# Minibinder mutations against a haloacid dehalogenase-like hydrolase domain

The target was a haloacid dehalogenase-like hydrolase domain protein from Candidatus Woesebacteria, possibly a single domain of it.

Target sequence: MIKFVYFDIGGVVVKDFSGNDKWGNFKKLIGVEQEFDKKFDKLYDKYEDEDLNLTREVDSLIPILSEKFKIQFPPDFSLLTYYVDYFQPSTSLWPVITEIKRTSKVGLLTNMYVGMLDLIRDRNLLPSIDWDVVIDSSKVDLQKPDPKIYLLAQKLSGVENGEILFVDNSKKNIDAAKNLGWTIFYFGSSDYEKSSSNLLEFYRNLPL

Starting binder sequence: SEIIARAVRNNMLDVLASKRREYKRNRRDPEDSALLARIPAPAELDRLPDEEIVERILREAGVDEGKLEQFRRLGRLAAE

Predicted starting complex, target first:
Amino acid sequence: MIKFVYFDIGGVVVKDFSGNDKWGNFKKLIGVEQEFDKKFDKLYDKYEDEDLNLTREVDSLIPILSEKFKIQFPPDFSLLTYYVDYFQPSTSLWPVITEIKRTSKVGLLTNMYVGMLDLIRDRNLLPSIDWDVVIDSSKVDLQKPDPKIYLLAQKLSGVENGEILFVDNSKKNIDAAKNLGWTIFYFGSSDYEKSSSNLLEFYRNLPL
Amino acid sequence: SEIIARAVRNNMLDVLASKRREYKRNRRDPEDSALLARIPAPAELDRLPDEEIVERILREAGVDEGKLEQFRRLGRLAAE
């Protein structure tokens, strides 16, 4: 019986750059030439895997990316602010979370850049929900899909692994939770309305 | 353990930040304005050294006793 549901934020509770063309458009906007497209993503992904979701401030990449790819960022440009200014509330999902909270505890389990969650809250991009647990990778120095962040989340939930449902849009993050015996739901960020509907149906059909 | 203790503290501070935002949005309400005044600014919250002080601030911010007991239970877990 599910007693606790953990939600990812990016591409689930908040519409980010997942499942759309905003990342490609961002790279064109800042001047990443076609020939460097894959090299840019490879370098950026390296930092994401290492410490962007831990201790490195994302704006510290500005001089690195500028030098490596000959990009001229505007004065006072902030990658952090730019990303969050393009986020939108995932409004189709928010009532589903409210419904789930009637019968389960709910929490957030999210990989975030330093300061990103605070900015998301300041932009009113989260539902007005009393979350039972919030786990932000940048504040615990652990990130998905490292098993350690899931074990921390399970401990703080106060329930057993078979009693947890995890909702995330990343295959790697889903597989890591599944390997620990969590129930999983892969959220499709290319169609938030359909994924929200499917999640509610999935939840209602879980064994009692 | 130190990671569990840090996560519990982070969750306590997140609740305070959430209450602060709520009361700030409703600051024309005299009760919410008074509650807002009891919550330190975010930079001051990060510097608080003692969970007893954080728990007192949570209580003064109107966090219900059930939530406070949940944090106490998690704190005991962190001490193991």

All structures and binding effects here were predicted by a model, and experiments might show something different.

## Candidate 1: Arg21Gly/Arg25Lys/Leu74Phe

This candidate ranked worse than the starting binder, which remained the working design. Binder Arg21 had formed a salt bridge with target Asp122 while lying against the like-charged target Arg121, and binder Leu74 had rested on target Leu156. Position 25 had no steady contact. Glycine removed the bridging side chain and may have loosened the first helix, but the variant could not be placed reliably.

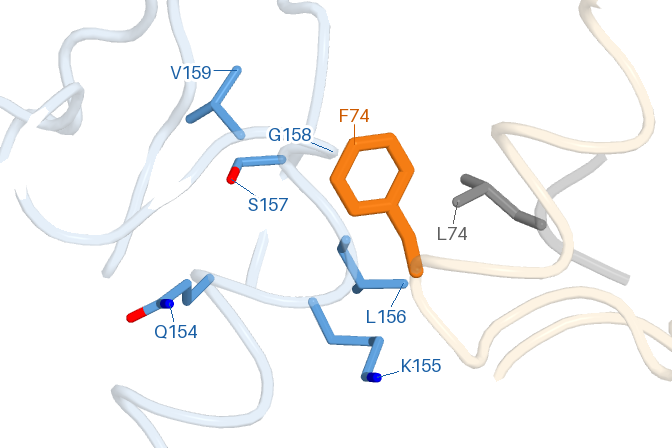
Leu74Phe overlaid on the earlier pose near target Lys155 and Leu156, with the old side chain gray, the new one orange and target residues blue. Dashes in these pictures mark polar contacts in a single prediction; the description keeps to bonds found in a majority of the models.

## Candidate 2: Asn11Gln/Arg21Tyr/Leu74Ala

These mutations were expected to reduce affinity, and the pose became uncertain. Binder Asn11 had hydrogen-bonded to the backbone of target Val134, a bond that the longer glutamine might overshoot. Tyrosine could not replace the salt bridge at position 21, and alanine offered target Leu156 less nonpolar surface.

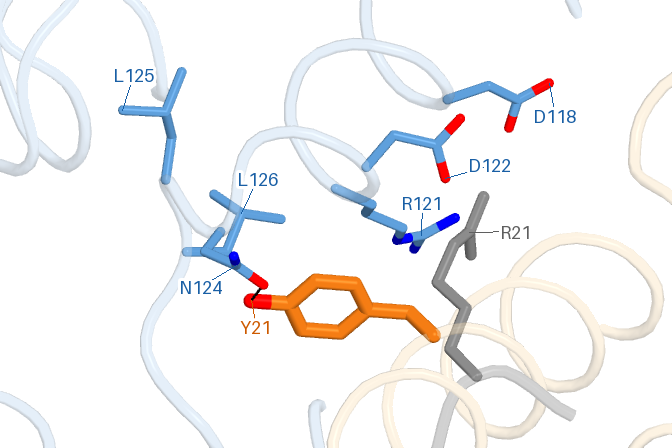
Arg21Tyr near target Arg121 and Asp122.

## Candidate 3: Ile3Val/Arg6Tyr/Lys67Leu

The variant ranked worse, with no dependable binding mode. Binder Ile3 had contacted target Leu142 and Leu152, and binder Arg6 had bonded to the backbone of target Val140. Lys67, in the binder's fifth helix, had engaged target Asp130 and the Trp131 backbone. Leucine could make neither of those polar interactions, one possible cause.

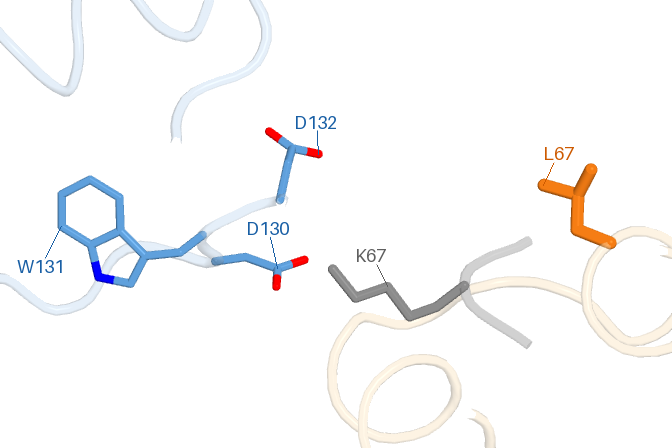
Lys67Leu overlaid on the earlier pose near target Asp130 and Trp131.

## Candidate 4: Arg6Lys/Lys67Thr/Leu77Lys

Affinity was predicted to fall, and the placement was unreliable. Lysine kept the charge at binder position 6, but threonine gave up the charge that had paired with target Asp130. Binder Leu77 had leaned on target Lys155, where another lysine risked repulsion.

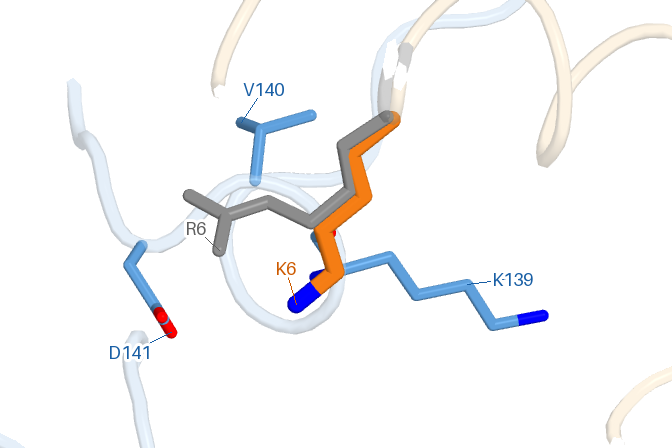
Arg6Lys overlaid on the earlier pose near target Lys139, Val140 and Asp141.

## Candidate 5: Arg21Lys/Arg25Tyr/Leu74Arg

This combination ranked below the working design and yielded no trustworthy pose. Lysine preserved the positive charge near target Asp122, while tyrosine replaced a residue without steady contacts. Arginine at binder position 74 put a charge where leucine had met target Leu156, plausibly a poor match.

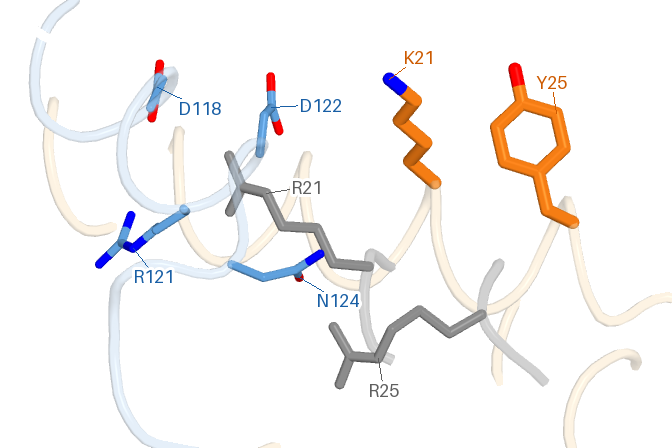
Arg21Lys/Arg25Tyr overlaid on the earlier pose near target Arg121 and Asp122.

## Candidate 6: Ile3Lys/Arg6Val/Arg21Lys

The prediction was for reduced affinity, with the binder's position unresolved. Lysine at position 3 introduced charge where isoleucine had met two target leucines. Valine at position 6 had no side-chain donor for the backbone of target Val140. Either might have mattered more than the conservative change at position 21.

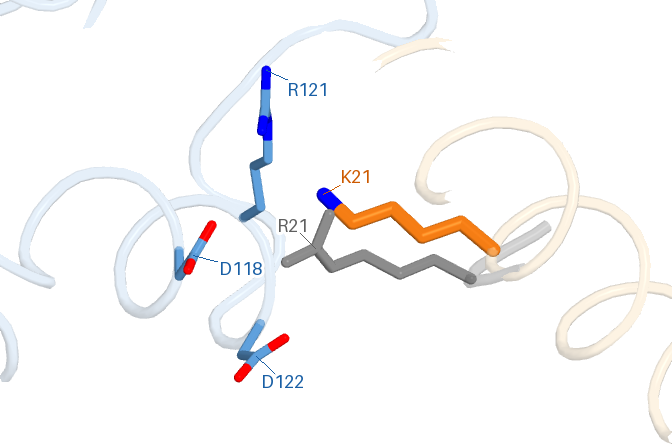
Arg21Lys overlaid on the earlier pose near target Asp118, Arg121 and Asp122.

## Candidate 7: Asn10Thr/Asn11Tyr/Arg21Lys

The candidate ranked worse, so the starting binder stayed in place. Binder Asn10 and Asn11 had hydrogen-bonded to the backbones of target Lys139 and Val134, respectively. A branched threonine and a bulky tyrosine may have spoiled that close fit, although the pose was too uncertain to tell.

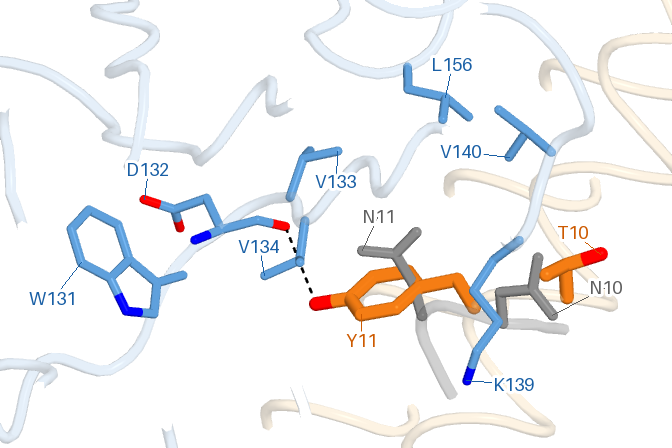
Asn10Thr/Asn11Tyr near target Val134, Lys139 and Val140.

## Candidate 8: Ile4Glu/Asp14Asn/Asp50Ser

This candidate ranked far better and became the working design. Binder Ile4 had simply rested against target Lys155. Glu4 kept that contact, added a salt bridge to the same lysine and also lay against target Leu152. Glutamate probably suited the site because its carbon stem could meet nonpolar surface while its tip paired with the charge.

Binder Asn14 traded aspartate's salt bridges with target Arg121 and Lys139 for a hydrogen bond and close contact with Arg121. Loop position 50 had no steady contact before or after. Binder Arg6 and Asn10 lost their bonds to the target backbone, though Asn10 settled against target Lys139. The gain could not be assigned to any single mutation.

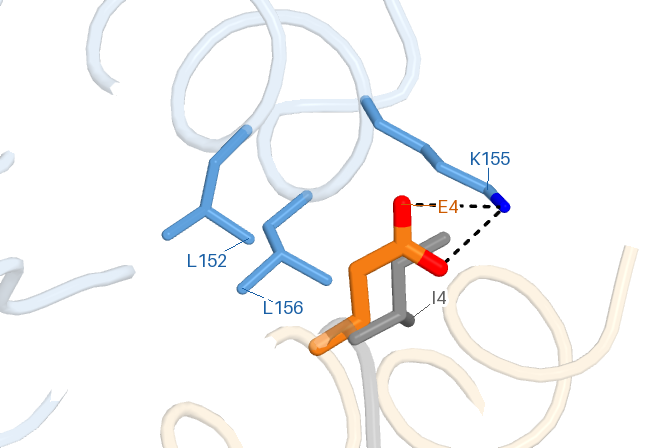
Ile4Glu near target Leu152, Lys155 and Leu156.

## Candidate 9: Ala7Ser/Arg21Leu/Ala78Leu

A large reduction in affinity was expected, and no reliable pose emerged. Binder Ala7 had sat against target Leu152, where serine's hydroxyl may have been unwelcome. Leu21 could not pair with target Asp122, and Leu78 added bulk where alanine had only grazed target Lys155 and Leu156.

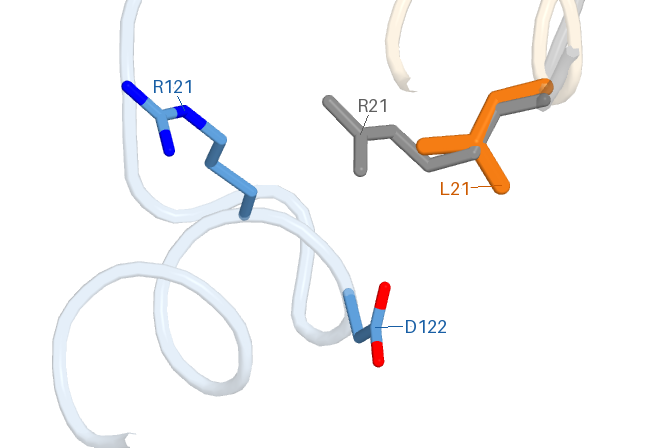
Arg21Leu overlaid on the earlier pose near target Arg121 and Asp122.

## Candidate 10: Ile3Phe/Leu77Gln/Glu80Gln

The variant ranked far worse and could not be positioned with confidence. Phenylalanine may have been too large for binder Ile3's place against target Leu142. Glutamine made position 77 polar where leucine had covered target Leu156 and Gly158. Binder Glu80 had bonded to target Lys155 through its backbone, which glutamine could in principle also do.

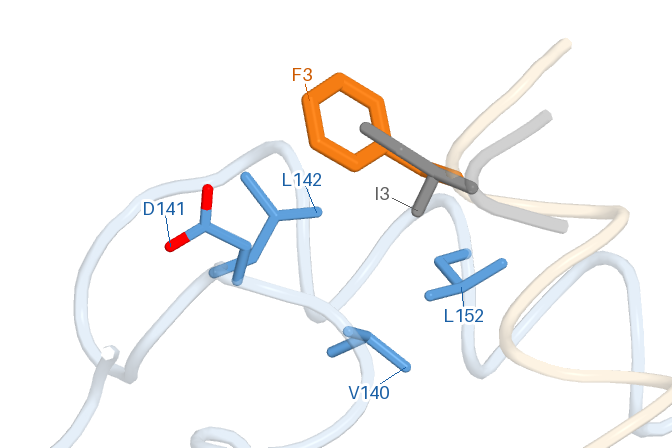
Ile3Phe near target Leu142 and Leu152.

## Candidate 11: Glu4Ile/Ala5Lys/Asn10Phe

These changes were expected to reduce affinity sharply. Binder Ile4 still touched target Lys155 but lacked the salt bridge and the contact with target Leu152. Position 5 remained without steady contacts. Phe10 spread across target Val134, Asp136 and Lys139, and binder Arg6 regained its bond to target Val140.

Meanwhile, binder Asn14 and Arg21 lost their packing against target Arg121, and binder Lys67 lost its bond to target Trp131. The ring's broader contact apparently did not offset these losses.

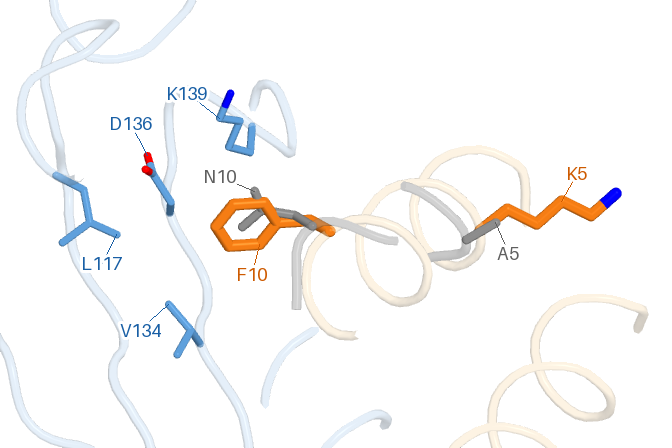
Ala5Lys/Asn10Phe with target Val134, Asp136 and Lys139.

## Candidate 12: Arg6Phe/Ala7Arg/Asn14Ser

This set ranked far below the working design, with an uncertain pose. Phenylalanine removed the salt bridge that binder Arg6 now made with target Asp141. Arginine at position 7 may have crowded target Leu152, and serine may have been too short to reproduce binder Asn14's bond to target Arg121.

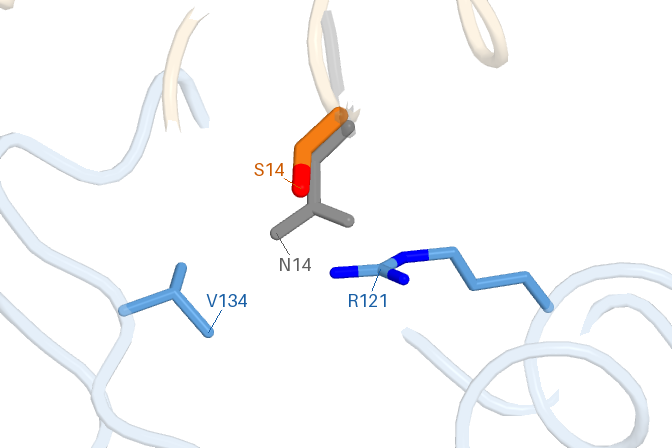
Asn14Ser overlaid on the earlier pose near target Arg121 and Val134.

## Candidate 13: Glu31Ala/Gln70His/Phe71Leu

The candidate was expected to enhance affinity and was carried forward as the working design. Binder Gln70 had only brushed target Asp132, whereas His70 lay against that loop residue and hydrogen-bonded to its backbone. A ring offering both a flat face and a polar nitrogen plausibly suited this spot.

Binder Ala78 gained a backbone hydrogen bond to target Lys155, while binder Lys67 lost its bond to target Trp131. Positions 31 and 71 made no steady contacts in either form, but indirect contributions could not be excluded.

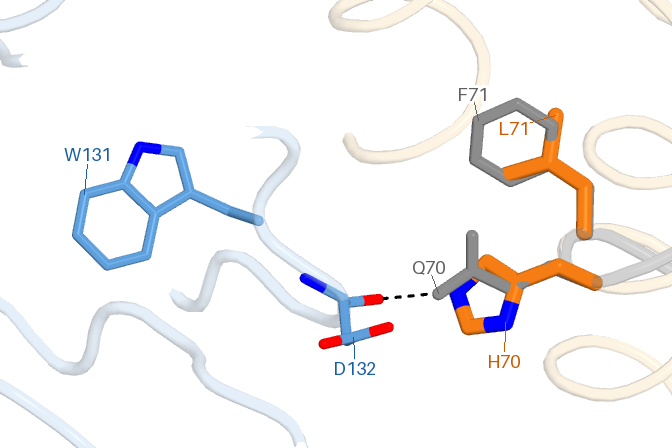
Gln70His/Phe71Leu near target Trp131 and Asp132.

## Candidate 14: Lys67Gly/Arg73Gln/Leu74Pro

The result ranked far worse and lacked a credible pose. Glutamine removed binder Arg73's like charge near target Lys105, but glycine removed the salt bridge to target Asp130. Binder Leu74 had by then made only glancing contacts, so glycine and proline may also have acted by disrupting the fifth helix.

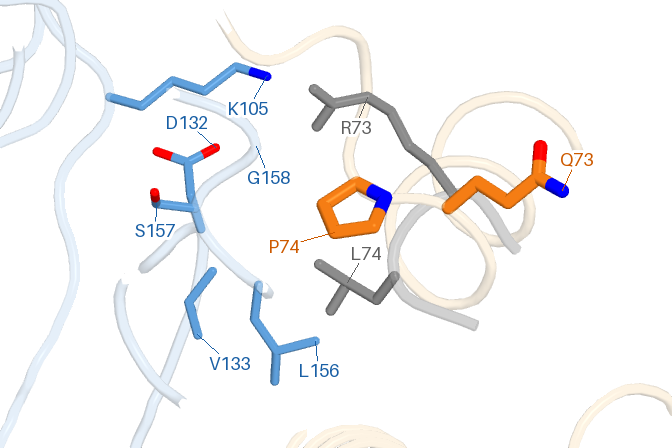
Arg73Gln/Leu74Pro overlaid on the earlier pose near target Lys105, Asp132 and Leu156.

## Candidate 15: Glu4Arg/Arg6Gln/Ala78Met

Predicted affinity dropped steeply, and the binding mode was unclear. Arginine reversed the charge that had paired with target Lys155, probably turning attraction into repulsion. Binder Arg6 had been only lightly engaged. Methionine added bulk where binder Ala78's backbone had bonded to that same lysine.

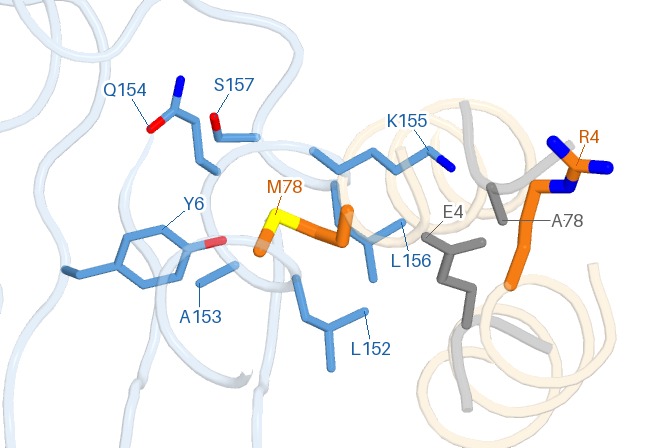
Glu4Arg/Ala78Met overlaid on the earlier pose near target Leu152, Lys155 and Leu156.

## Candidate 16: Glu4Val/Arg21Lys/Leu77Phe

This variant ranked worse than the working design. Binder Val4 kept contact with target Leu152 and Lys155 but could not form the salt bridge. Lys21 bonded to target Asn124 and the Arg121 backbone, and Phe77 extended leucine's contacts to include target Lys155.

Binder Lys67 recovered its bond to target Trp131, while binder Ala78 lost its bond to target Lys155. Losing both polar links to that lysine may have outweighed the additions.

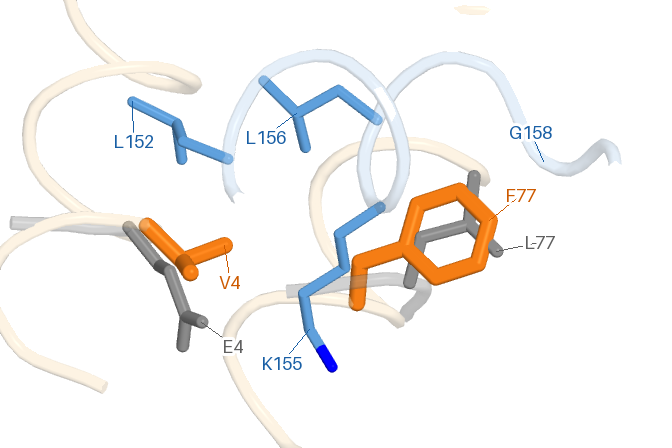
Glu4Val/Leu77Phe near target Leu152, Lys155, Leu156 and Gly158.

## Candidate 17: Ile3Thr/Leu58Lys/Arg72Ala

A large loss of affinity was predicted. Binder Ile3 had nestled against target Leu142, whereas the smaller, more polar threonine only skimmed target Val140, Leu142 and Leu152. Binder Ala78's bond to target Lys155 also disappeared. Positions 58 and 72 had no steady target contacts before or after, so any effect there, perhaps on the binder's fold, was not explained by the interface.

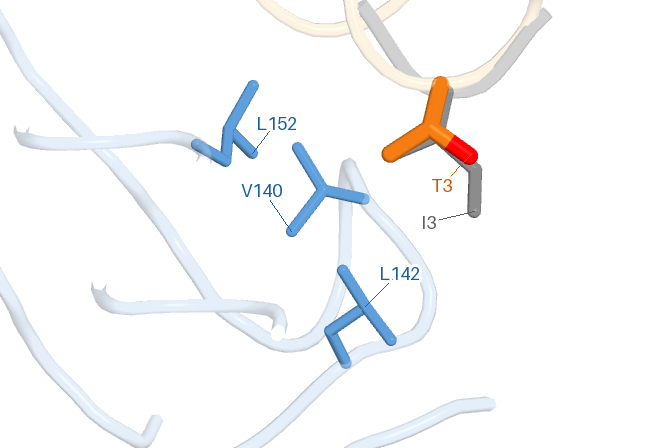
Ile3Thr near target Val140, Leu142 and Leu152.

## The final design and what the predictions favored

Candidate 13 was the best overall, carrying Ile4Glu/Asp14Asn/Glu31Ala/Asp50Ser/Gln70His/Phe71Leu. It ranked far better than the start and had a confidently predicted interface.

Final binder sequence: SEIEARAVRNNMLNVLASKRREYKRNRRDPADSALLARIPAPAELDRLPSEEIVERILREAGVDEGKLEHLRRLGRLAAE

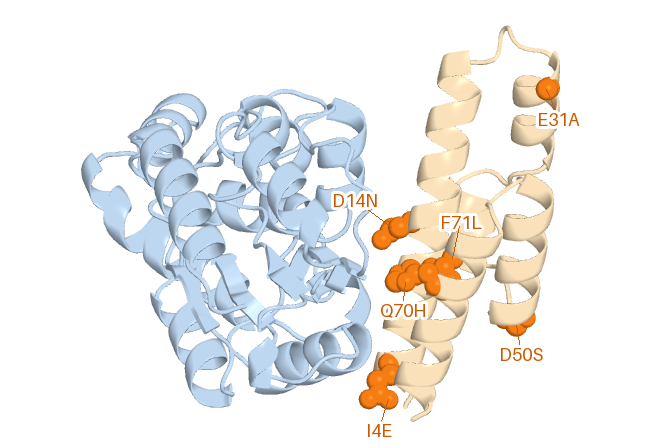
The final complex, with the target pale blue, the binder pale orange and side chains that differ from the start as orange spheres.

Because mutations always came in groups, preferences at single positions remained inferences. In the binder's first helix, the predictions favored aliphatic Ile3 against target Leu142, small Ala7 against target Leu152, and acidic Glu4 paired with target Lys155. Compact amides at binder positions 10, 11 and 14 met target Lys139, the Val134 backbone and Arg121, respectively.

In the fifth helix, they favored positive Lys67 for target Asp130, the polar ring of His70 for target Asp132, and nonpolar Leu77 over target Leu156 and Gly158. Small Ala78 bonded through its backbone to target Lys155. Binder Arg21 and Arg73 stayed near like charges, but no candidate replacing either ranked better.

The predictions argued against losing the charge at binder position 4 or 67, polar residues at 3, 7 or 77, extra bulk at 7 or 78, and helix breakers in the contacting helices.